# A nanobody against a RelE family toxin

The target is a RelE family toxin from a Lactobacillales toxin-antitoxin system.

Target sequence: MEKPEFETYKRPNGHDEFDEWLQQLPIKDRAKLLQVITDTQDQGLLVAQRMTWVKKIASAKNVYELRSKVSSNIQRALYFHVKGPNVAVKFN

Starting nanobody, numbered sequentially along the chain: QVQLVESGGGLVQAGGSLRLSCAASGFSFRFTAMAWYRQAPGKEREWVAAIDDDDDETKYADSVKGRFTISRDNAKNTVYLQMNSLKPEDTAVYYCYVRRSRNYWGQGTQVTVSA

Folding the sequences together gives this model.
């Protein structure tokens, strides 16, 4: 059974827009989002979908949303499958 | 320390109803998705239903859809499973479940549905 691995997209110059966005989140929001990402990697996508941690975007092929909430803040990270590990891309 | 305590199981005739409760403590309940699993004798534990913390989004296994309803009360730190139109094949030990870096299970509550 394969477990997903999330990676961020880096520009050729090493610039990582998702990581920069992540670092700007309030501390609690960032911690919760990272926890959800880690649990999804550990438990797998079937469990993650069943537990509502991730959602397939019905209007787009191969696009998924990982969701994280703390207090009234909701963070959403879009990702898509590549050959091998998944790639997380923030989409506001 | 995470604690999950199920209650509400029992013996019921086919077509009947039961409501299970799971009292939760030791984590931020209102920001955490919760689920019910069940395990029949000789079978592996199977997912039944889950509920999200923000939109009351719910998901169900096909075998229970339309008959079971998961809900939560954040003021009481409790998740519920309303089981209607029960069938003998619903007979199982029902477990409350949460994942927070580790898997946490309750002790289980027995549901027995007689023909």
């Amino acid at each position: 059974m394969e477990k997903p691995e999330f990676e961020t997209y880096k520009r050729p110059n090493g610039h990582d827009e998702f990581d920069e966005w992540l670092q700007q989140l309030p501390i609690k929001d960032r911690a919760k989002l990272l926890q959800v990402i880690t649990d999804t990697q550990d438990q797998g996508l079937l469990v993650a979908q069943r537990m509502t941690w991730v959602k397939k975007i019905a209007s787009a092929k191969n696009v998924y949303e990982l969701r994280s909430k703390v207090s009234s803040n909701i963070q959403r990270a879009l990702y898509f499958h590549v050959k091998g590990p998944n790639v997380a891309v923030k989409f506001n | 320390q995470v604690q999950l305590v199920e209650s509400g199981g029992g013996l019921v005739q086919a077509g009947g109803s039961l409501r299970l409760s799971c009292a939760a403590s030791g984590f931020s309940f209102r920001f955490t998705a919760m689920a019910w699993y069940r395990q029949a004798p000789g079978k592996e534990r199977e997912w039944v239903a889950a509920i999200d913390d923000d939109d009351d989004e719910t998901k169900y296994a096909d075998s229970v859809k339309g008959r079971f309803t998961i809900s939560r009360d954040n003021a009481k730190n409790t998740v519920y499973l309303q089981m209607n139109s029960l069938k003998p094949e619903d007979t199982a030990v029902y477990y409350c479940y949460v994942r927070r870096s580790r898997n946490y299970w309750g002790q289980g509550t027995q549901v027995t549905v007689s023909a």

All structures and outcomes here are computed predictions, and none has been tested at the bench.

## CDR3 and the surface around target Met51

The first step puts histidine in place of the binder's Arg99, in CDR3. The arginine forms salt bridges with target Asp39 and Asp42 and lies against target Gln43 and Trp53. The mutation is predicted to destabilize the complex, and no reliable pose emerges. Shorter and mostly neutral, histidine probably serves these acids poorly. The starting design remains the template, the best design so far, on which each step builds.

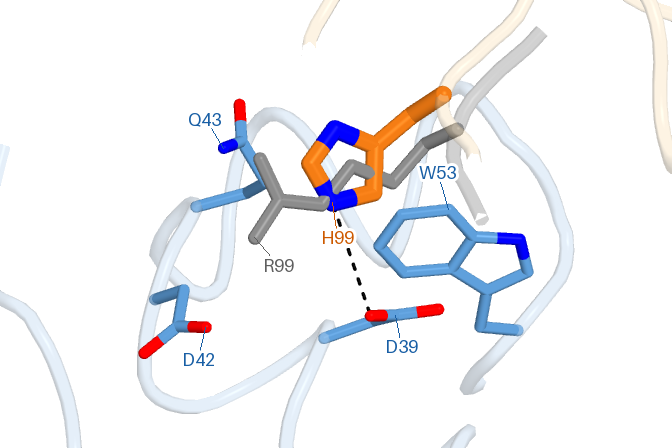
Histidine (orange) in place of Arg99 (gray), with target Asp39, Asp42, Gln43 and Trp53 (blue). These views use one predicted model apiece and draw its polar contacts as dashes; some don't hold up in repeat predictions, and the text doesn't count them.

Next comes aspartate in place of Ala50, a CDR2 residue resting on target Met51. This is predicted to be severely damaging, leaving the binder's position uncertain. A likely cause is the cost of stripping water from a carboxylate beside a nonpolar methionine. Ala50 stays.

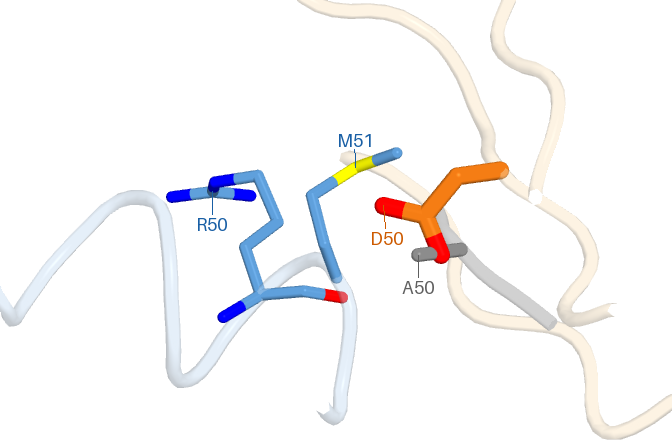
Aspartate in place of Ala50, with target Arg50 and Met51.

Step three combines aspartate in place of Lys59, serine in place of Arg100 and tyrosine in place of Ser101. Lys59, in CDR2, lies against target Gln49, Arg50 and Thr52. In CDR3, Arg100 grazes target Gln35 and Asp39, and Ser101 makes a backbone hydrogen bond with that aspartate. The combination is predicted to destabilize the complex and is dropped. With no dependable pose, the blame cannot be assigned.

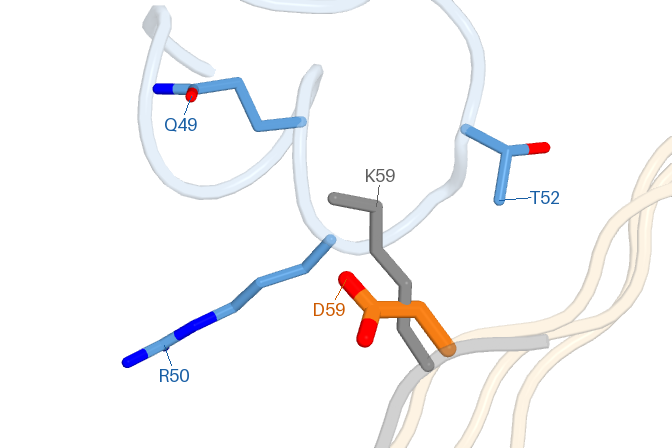
Aspartate in place of Lys59, with target Gln49, Arg50 and Thr52.

Step four places tyrosine in place of Phe31, serine in place of Asp53 and valine in place of Arg99. Phe31, in CDR1, touches target Val70 and Ser71 and has a backbone hydrogen bond to target Lys32. Asp53 meets target Lys69, while Arg99 pairs with the target's acids. Together the mutations are predicted to be highly damaging, and none is kept. The pose is unresolved. Losing the arginine's charge is a plausible contributor, though this step does not isolate it.

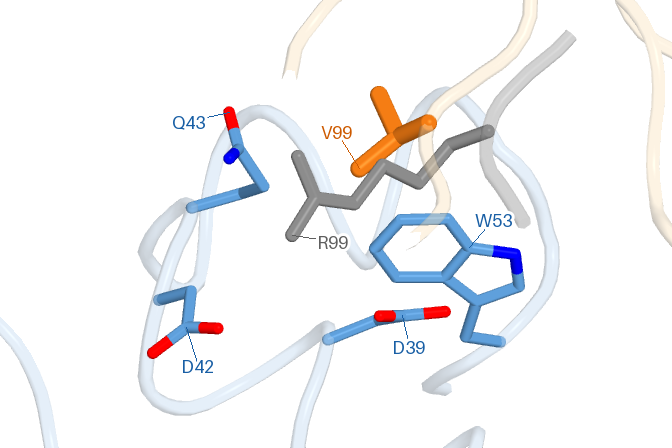
Valine in place of Arg99, with target Asp39, Asp42, Gln43 and Trp53.

Aspartate in place of Tyr97 then alters a CDR3 residue that also rests on target Met51. It is predicted to destabilize the complex greatly, and no convincing arrangement is found. An aromatic ring offers methionine a broad, water-excluding surface that a small acid presumably cannot supply. The template keeps Tyr97.

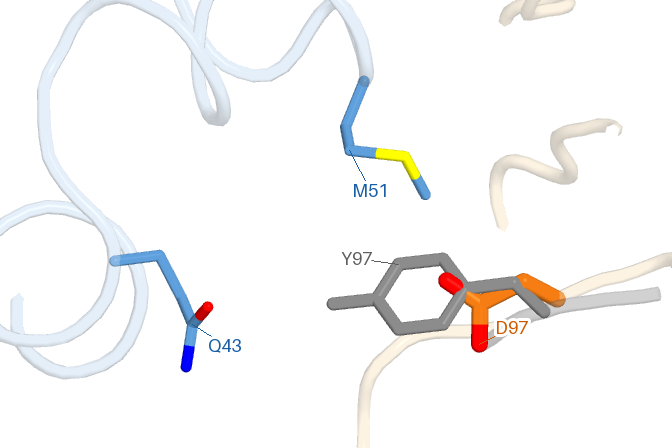
Aspartate in place of Tyr97, with target Gln43 and Met51.

## CDR1 and CDR2

Step six tries asparagine in place of Lys59, which lies along target Gln49, Arg50 and Thr52. The mutation is predicted to stabilize the complex, and this design becomes the template. Asn59 hydrogen bonds to the backbone of target Gln49. A neutral amide can donate a hydrogen bond without bringing positive charge near target Arg50, which may explain the gain.

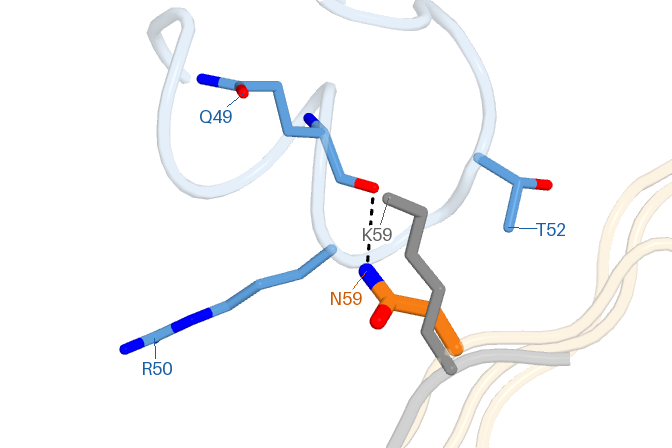
Asparagine in place of Lys59, with target Gln49, Arg50 and Thr52.

Tyrosine in place of Phe31 is now tested alone. In this template the phenylalanine leans on target Lys69 and keeps its backbone bond to target Lys32. The swap is predicted to be tolerated, with no clear gain, so it is not adopted. Tyrosine preserves those contacts and also settles against target Lys32, suggesting that either ring fits.

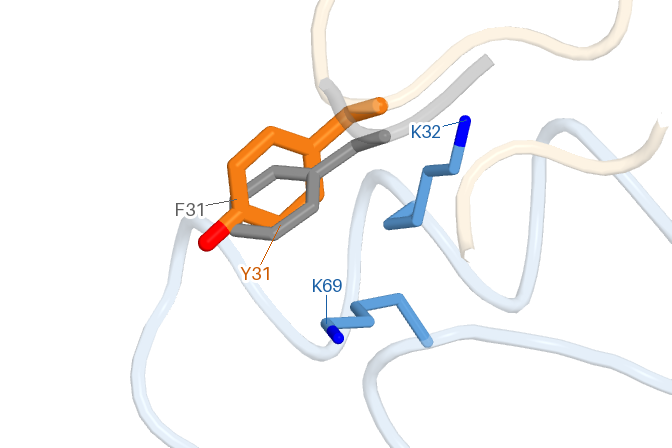
Tyrosine in place of Phe31, with target Lys32 and Lys69.

Step eight joins tyrosine in place of Phe31 with asparagine in place of both Thr32 and Asp52. Phe31 has the contacts just described, Thr32 brushes target Lys32, and Asp52 touches target Thr52 while pairing with target Arg67. The set is predicted to be advantageous, and all three mutations enter the template. Tyr31 retains the backbone bond, Asn32 lightly touches target Lys32 and Gln35, and Asn52 stays on target Thr52 but gives up the salt bridge. These contacts do not explain the improvement, and no single mutation can claim it.

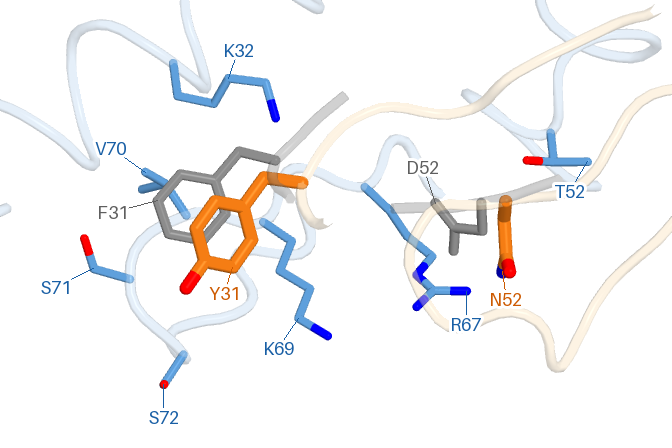
Tyrosine in place of Phe31 and asparagine in place of Asp52, with target residues including Lys32, Thr52, Arg67 and Lys69.

## Around target Gln43, Thr52 and Asp39

Step nine introduces leucine in place of Asn103, a CDR3 residue in only glancing contact with target Gln43. The change is predicted to be very damaging and is discarded. No trustworthy pose remains. So faint a contact cannot account for this, but the asparagine may help shape the loop carrying Arg99.

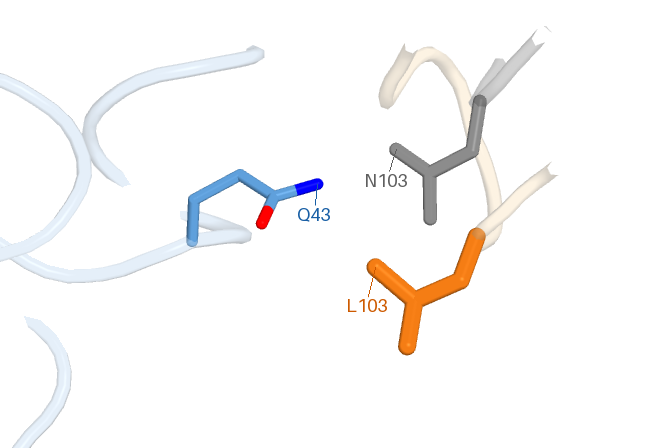
Leucine in place of Asn103, with target Gln43.

Leucine in place of Asn52 changes the CDR2 residue lying on target Thr52. This is predicted to destabilize the complex sharply, so Asn52 stays. The leucine rests against target Arg67 instead. Although similar in size to aspartate and asparagine, it has no polar side-chain atoms, which this site seems to favor.

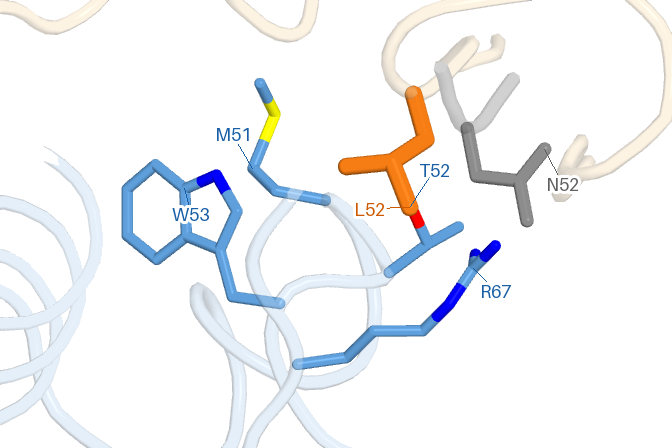
Leucine in place of Asn52, with target Met51, Thr52, Trp53 and Arg67.

Step eleven uses glycine in place of Ser101, whose backbone bonds to target Asp39. Glycine is predicted to be tolerated without benefit, and the template is unchanged. The backbone bond survives, so the serine hydroxyl appears dispensable.

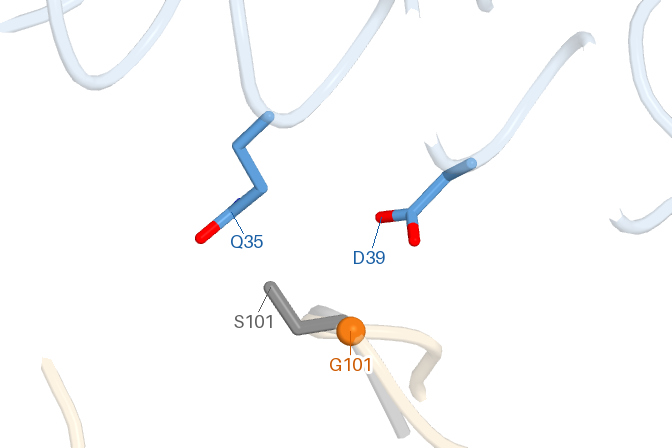
Glycine in place of Ser101, with target Gln35 and Asp39.

Aspartate in place of Ser101 probes the same link to target Asp39. It is predicted to leave the complex about as stable, and serine is retained. Asp101 makes no lasting target contact and Arg99 slips off target Gln43, while binder Asp53 gains a hydrogen bond to the backbone of target Lys69. Either these shifts cancel or the original bond matters little.

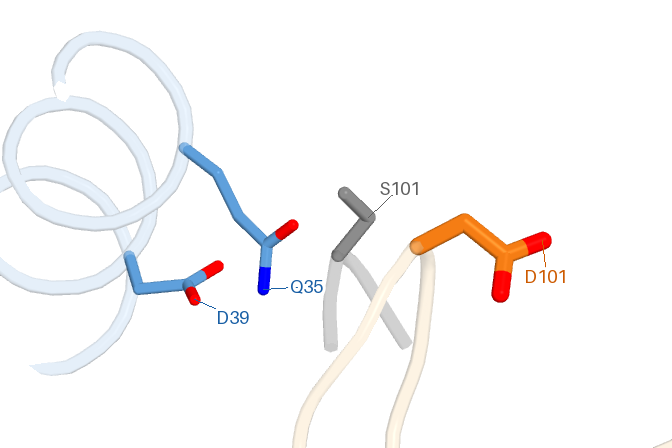
Aspartate in place of Ser101, with target Gln35 and Asp39.

## Charged positions across the loops

Step thirteen brings aspartate in place of Arg30, lysine in place of Asn59 and histidine in place of Arg99. Arg30, in CDR1, has no consistent target contact, Asn59 bonds to the backbone of target Gln49, and Arg99 pairs with target Asp39 and Asp42. The trio is predicted to be damaging and is set aside. Asp30 just reaches target Lys69, and Lys59 only skims target Gln49, Arg50 and Thr52. His99 hydrogen bonds to target Asp39 but forms no salt bridges. The losses at positions 59 and 99 could both contribute.

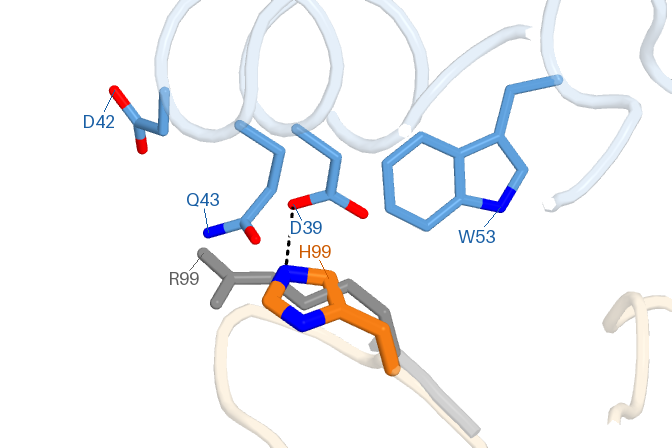
Histidine in place of Arg99, with target Asp39, Asp42, Gln43 and Trp53.

Another combination has proline in place of Asp53, histidine in place of Arg99 and glycine in place of Ser101. Asp53 grazes target Lys69, Arg99 holds its salt bridges, and Ser101 has its backbone bond to target Asp39. These mutations are predicted to destabilize the complex and are not carried forward. Pro53 still grazes the lysine, Gly101 loses the backbone bond, and His99 again trades salt bridges for a hydrogen bond. Histidine is a reasonable suspect, although proline has not been tested separately.

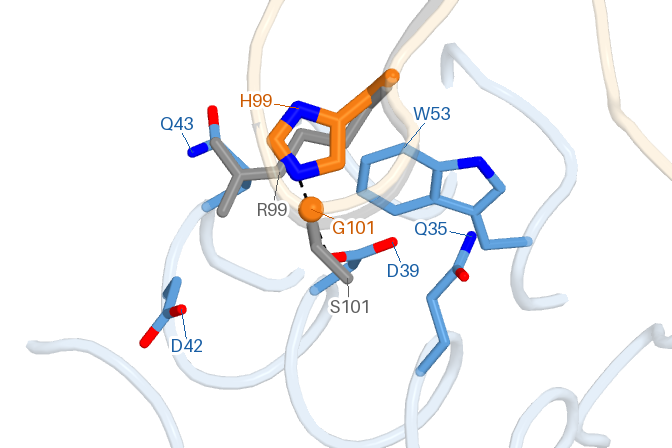
Histidine in place of Arg99 and glycine in place of Ser101, with target Gln35, Asp39, Asp42, Gln43 and Trp53.

Step fifteen isolates aspartate in place of Arg30, a residue with no regular partner on the target. The mutation is predicted to stabilize the complex and joins the template. Asp30 makes a backbone hydrogen bond with target Lys69, and binder Glu57 gains a salt bridge to target Lys55. A backbone bond needs no particular side chain, so the benefit may be indirect: negative charge should suit a region bearing target Lys32 and Lys69 better than positive charge does.

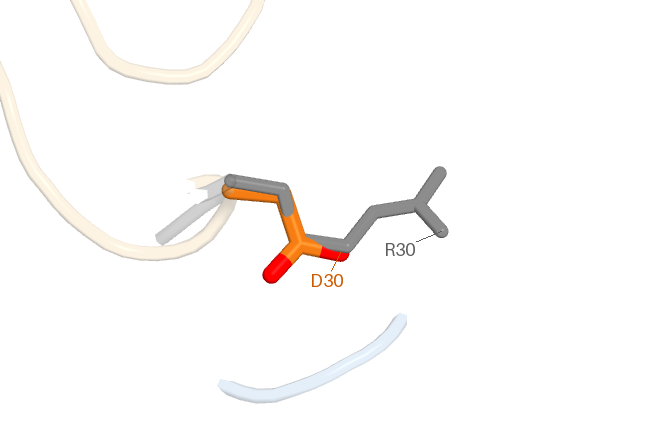
Aspartate in place of Arg30, with no target residue close enough to be drawn.

On this template, histidine in place of Arg99 revisits the residue paired with target Asp39 and Asp42. It is predicted to be damaging once more, and arginine stays. His99 still lies against target Asp39, Gln43 and Trp53 and hydrogen bonds to the aspartate. Since the packing persists while the salt bridges vanish, charge and reach are probably what set arginine apart.

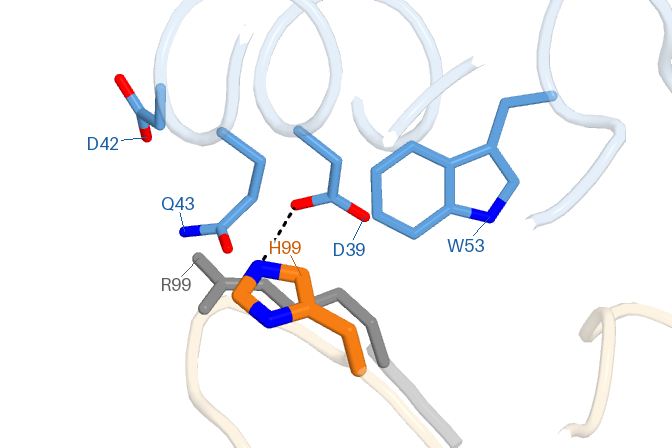
Histidine in place of Arg99, with target Asp39, Asp42, Gln43 and Trp53.

## Along CDR2

Glutamate in place of Ala50 returns to the contact with target Met51. The prediction is that it strongly destabilizes the complex, and it is rejected. As with aspartate, no credible pose results. Both acids add bulk as well as charge, so crowding and charge burial remain equally possible causes.

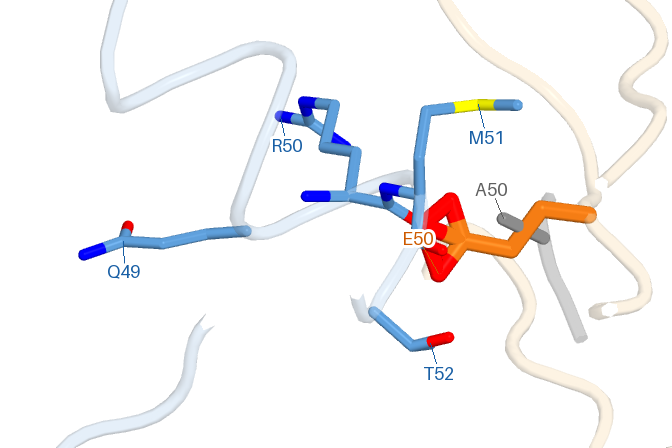
Glutamate in place of Ala50, with target Gln49, Arg50, Met51 and Thr52.

Step eighteen tries leucine in place of Ile51, which scarcely meets target Thr52. The exchange is predicted to be tolerated but no better, and isoleucine remains. Leucine makes the same faint contact, probably because this side chain mainly faces the nanobody's own core.

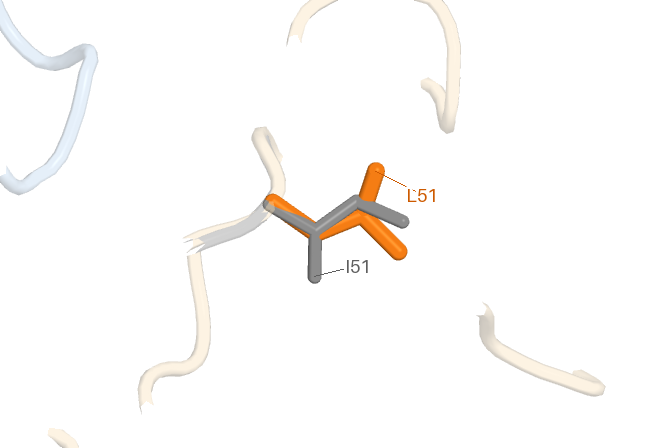
Leucine in place of Ile51, with no target residue near enough to appear.

Aspartate in place of Glu57 shortens the acid paired with target Lys55. This is predicted to be neutral for the complex, and glutamate is kept. Asp57 pairs with target Arg67 instead. Binder Tyr31 leaves target Val70 but gains packing on target Lys32 and a hydrogen bond to target Asn73. Binder Asn52 gains a backbone bond with target Thr52, while Asp30 loses its own with target Lys69. The exchanges appear to balance.

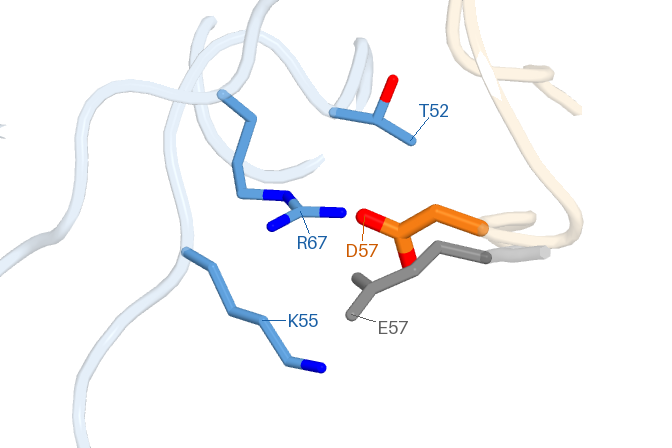
Aspartate in place of Glu57, with target Thr52, Lys55 and Arg67.

## The whole interface

The best design comes from step fifteen and differs from the start by Asp30, Tyr31, Asn32, Asn52 and Asn59. It is predicted to form a much more stable complex, though confidence in the modelled interface is only moderate.

Final sequence: QVQLVESGGGLVQAGGSLRLSCAASGFSFDYNAMAWYRQAPGKEREWVAAINDDDDETNYADSVKGRFTISRDNAKNTVYLQMNSLKPEDTAVYYCYVRRSRNYWGQGTQVTVSA

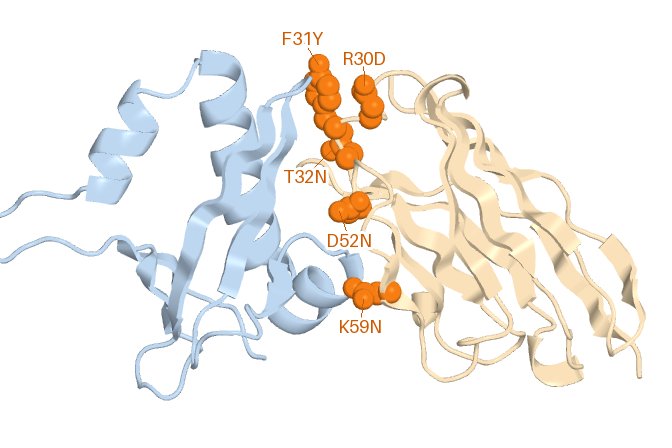
The final complex, with the target pale blue, the binder pale orange and side chains that differ from the start as orange spheres.

The predictions favor a nonpolar cradle for target Met51, formed by binder Ala33, Ala35, Ala50 and Tyr97, with framework Trp47 against neighboring target Arg50. They favor arginine at binder position 99, reaching target Asp39 and Asp42. Opposite target Lys55, Arg67 and Lys69, the design presents the acids Asp53, Asp54 and Glu57, although of these only position 57 was varied alone. Aspartate is preferred to arginine at position 30, and either aromatic ring tried serves at 31. Small polar residues suit positions 52 and 59, with Asn59 bonding to the backbone of target Gln49 and Arg50.

Binder position 101 accepts serine, glycine or aspartate, and position 51 accepts isoleucine or leucine. The predictions argue against acids at positions 50 and 97, histidine at 99, and leucine at 52 or 103.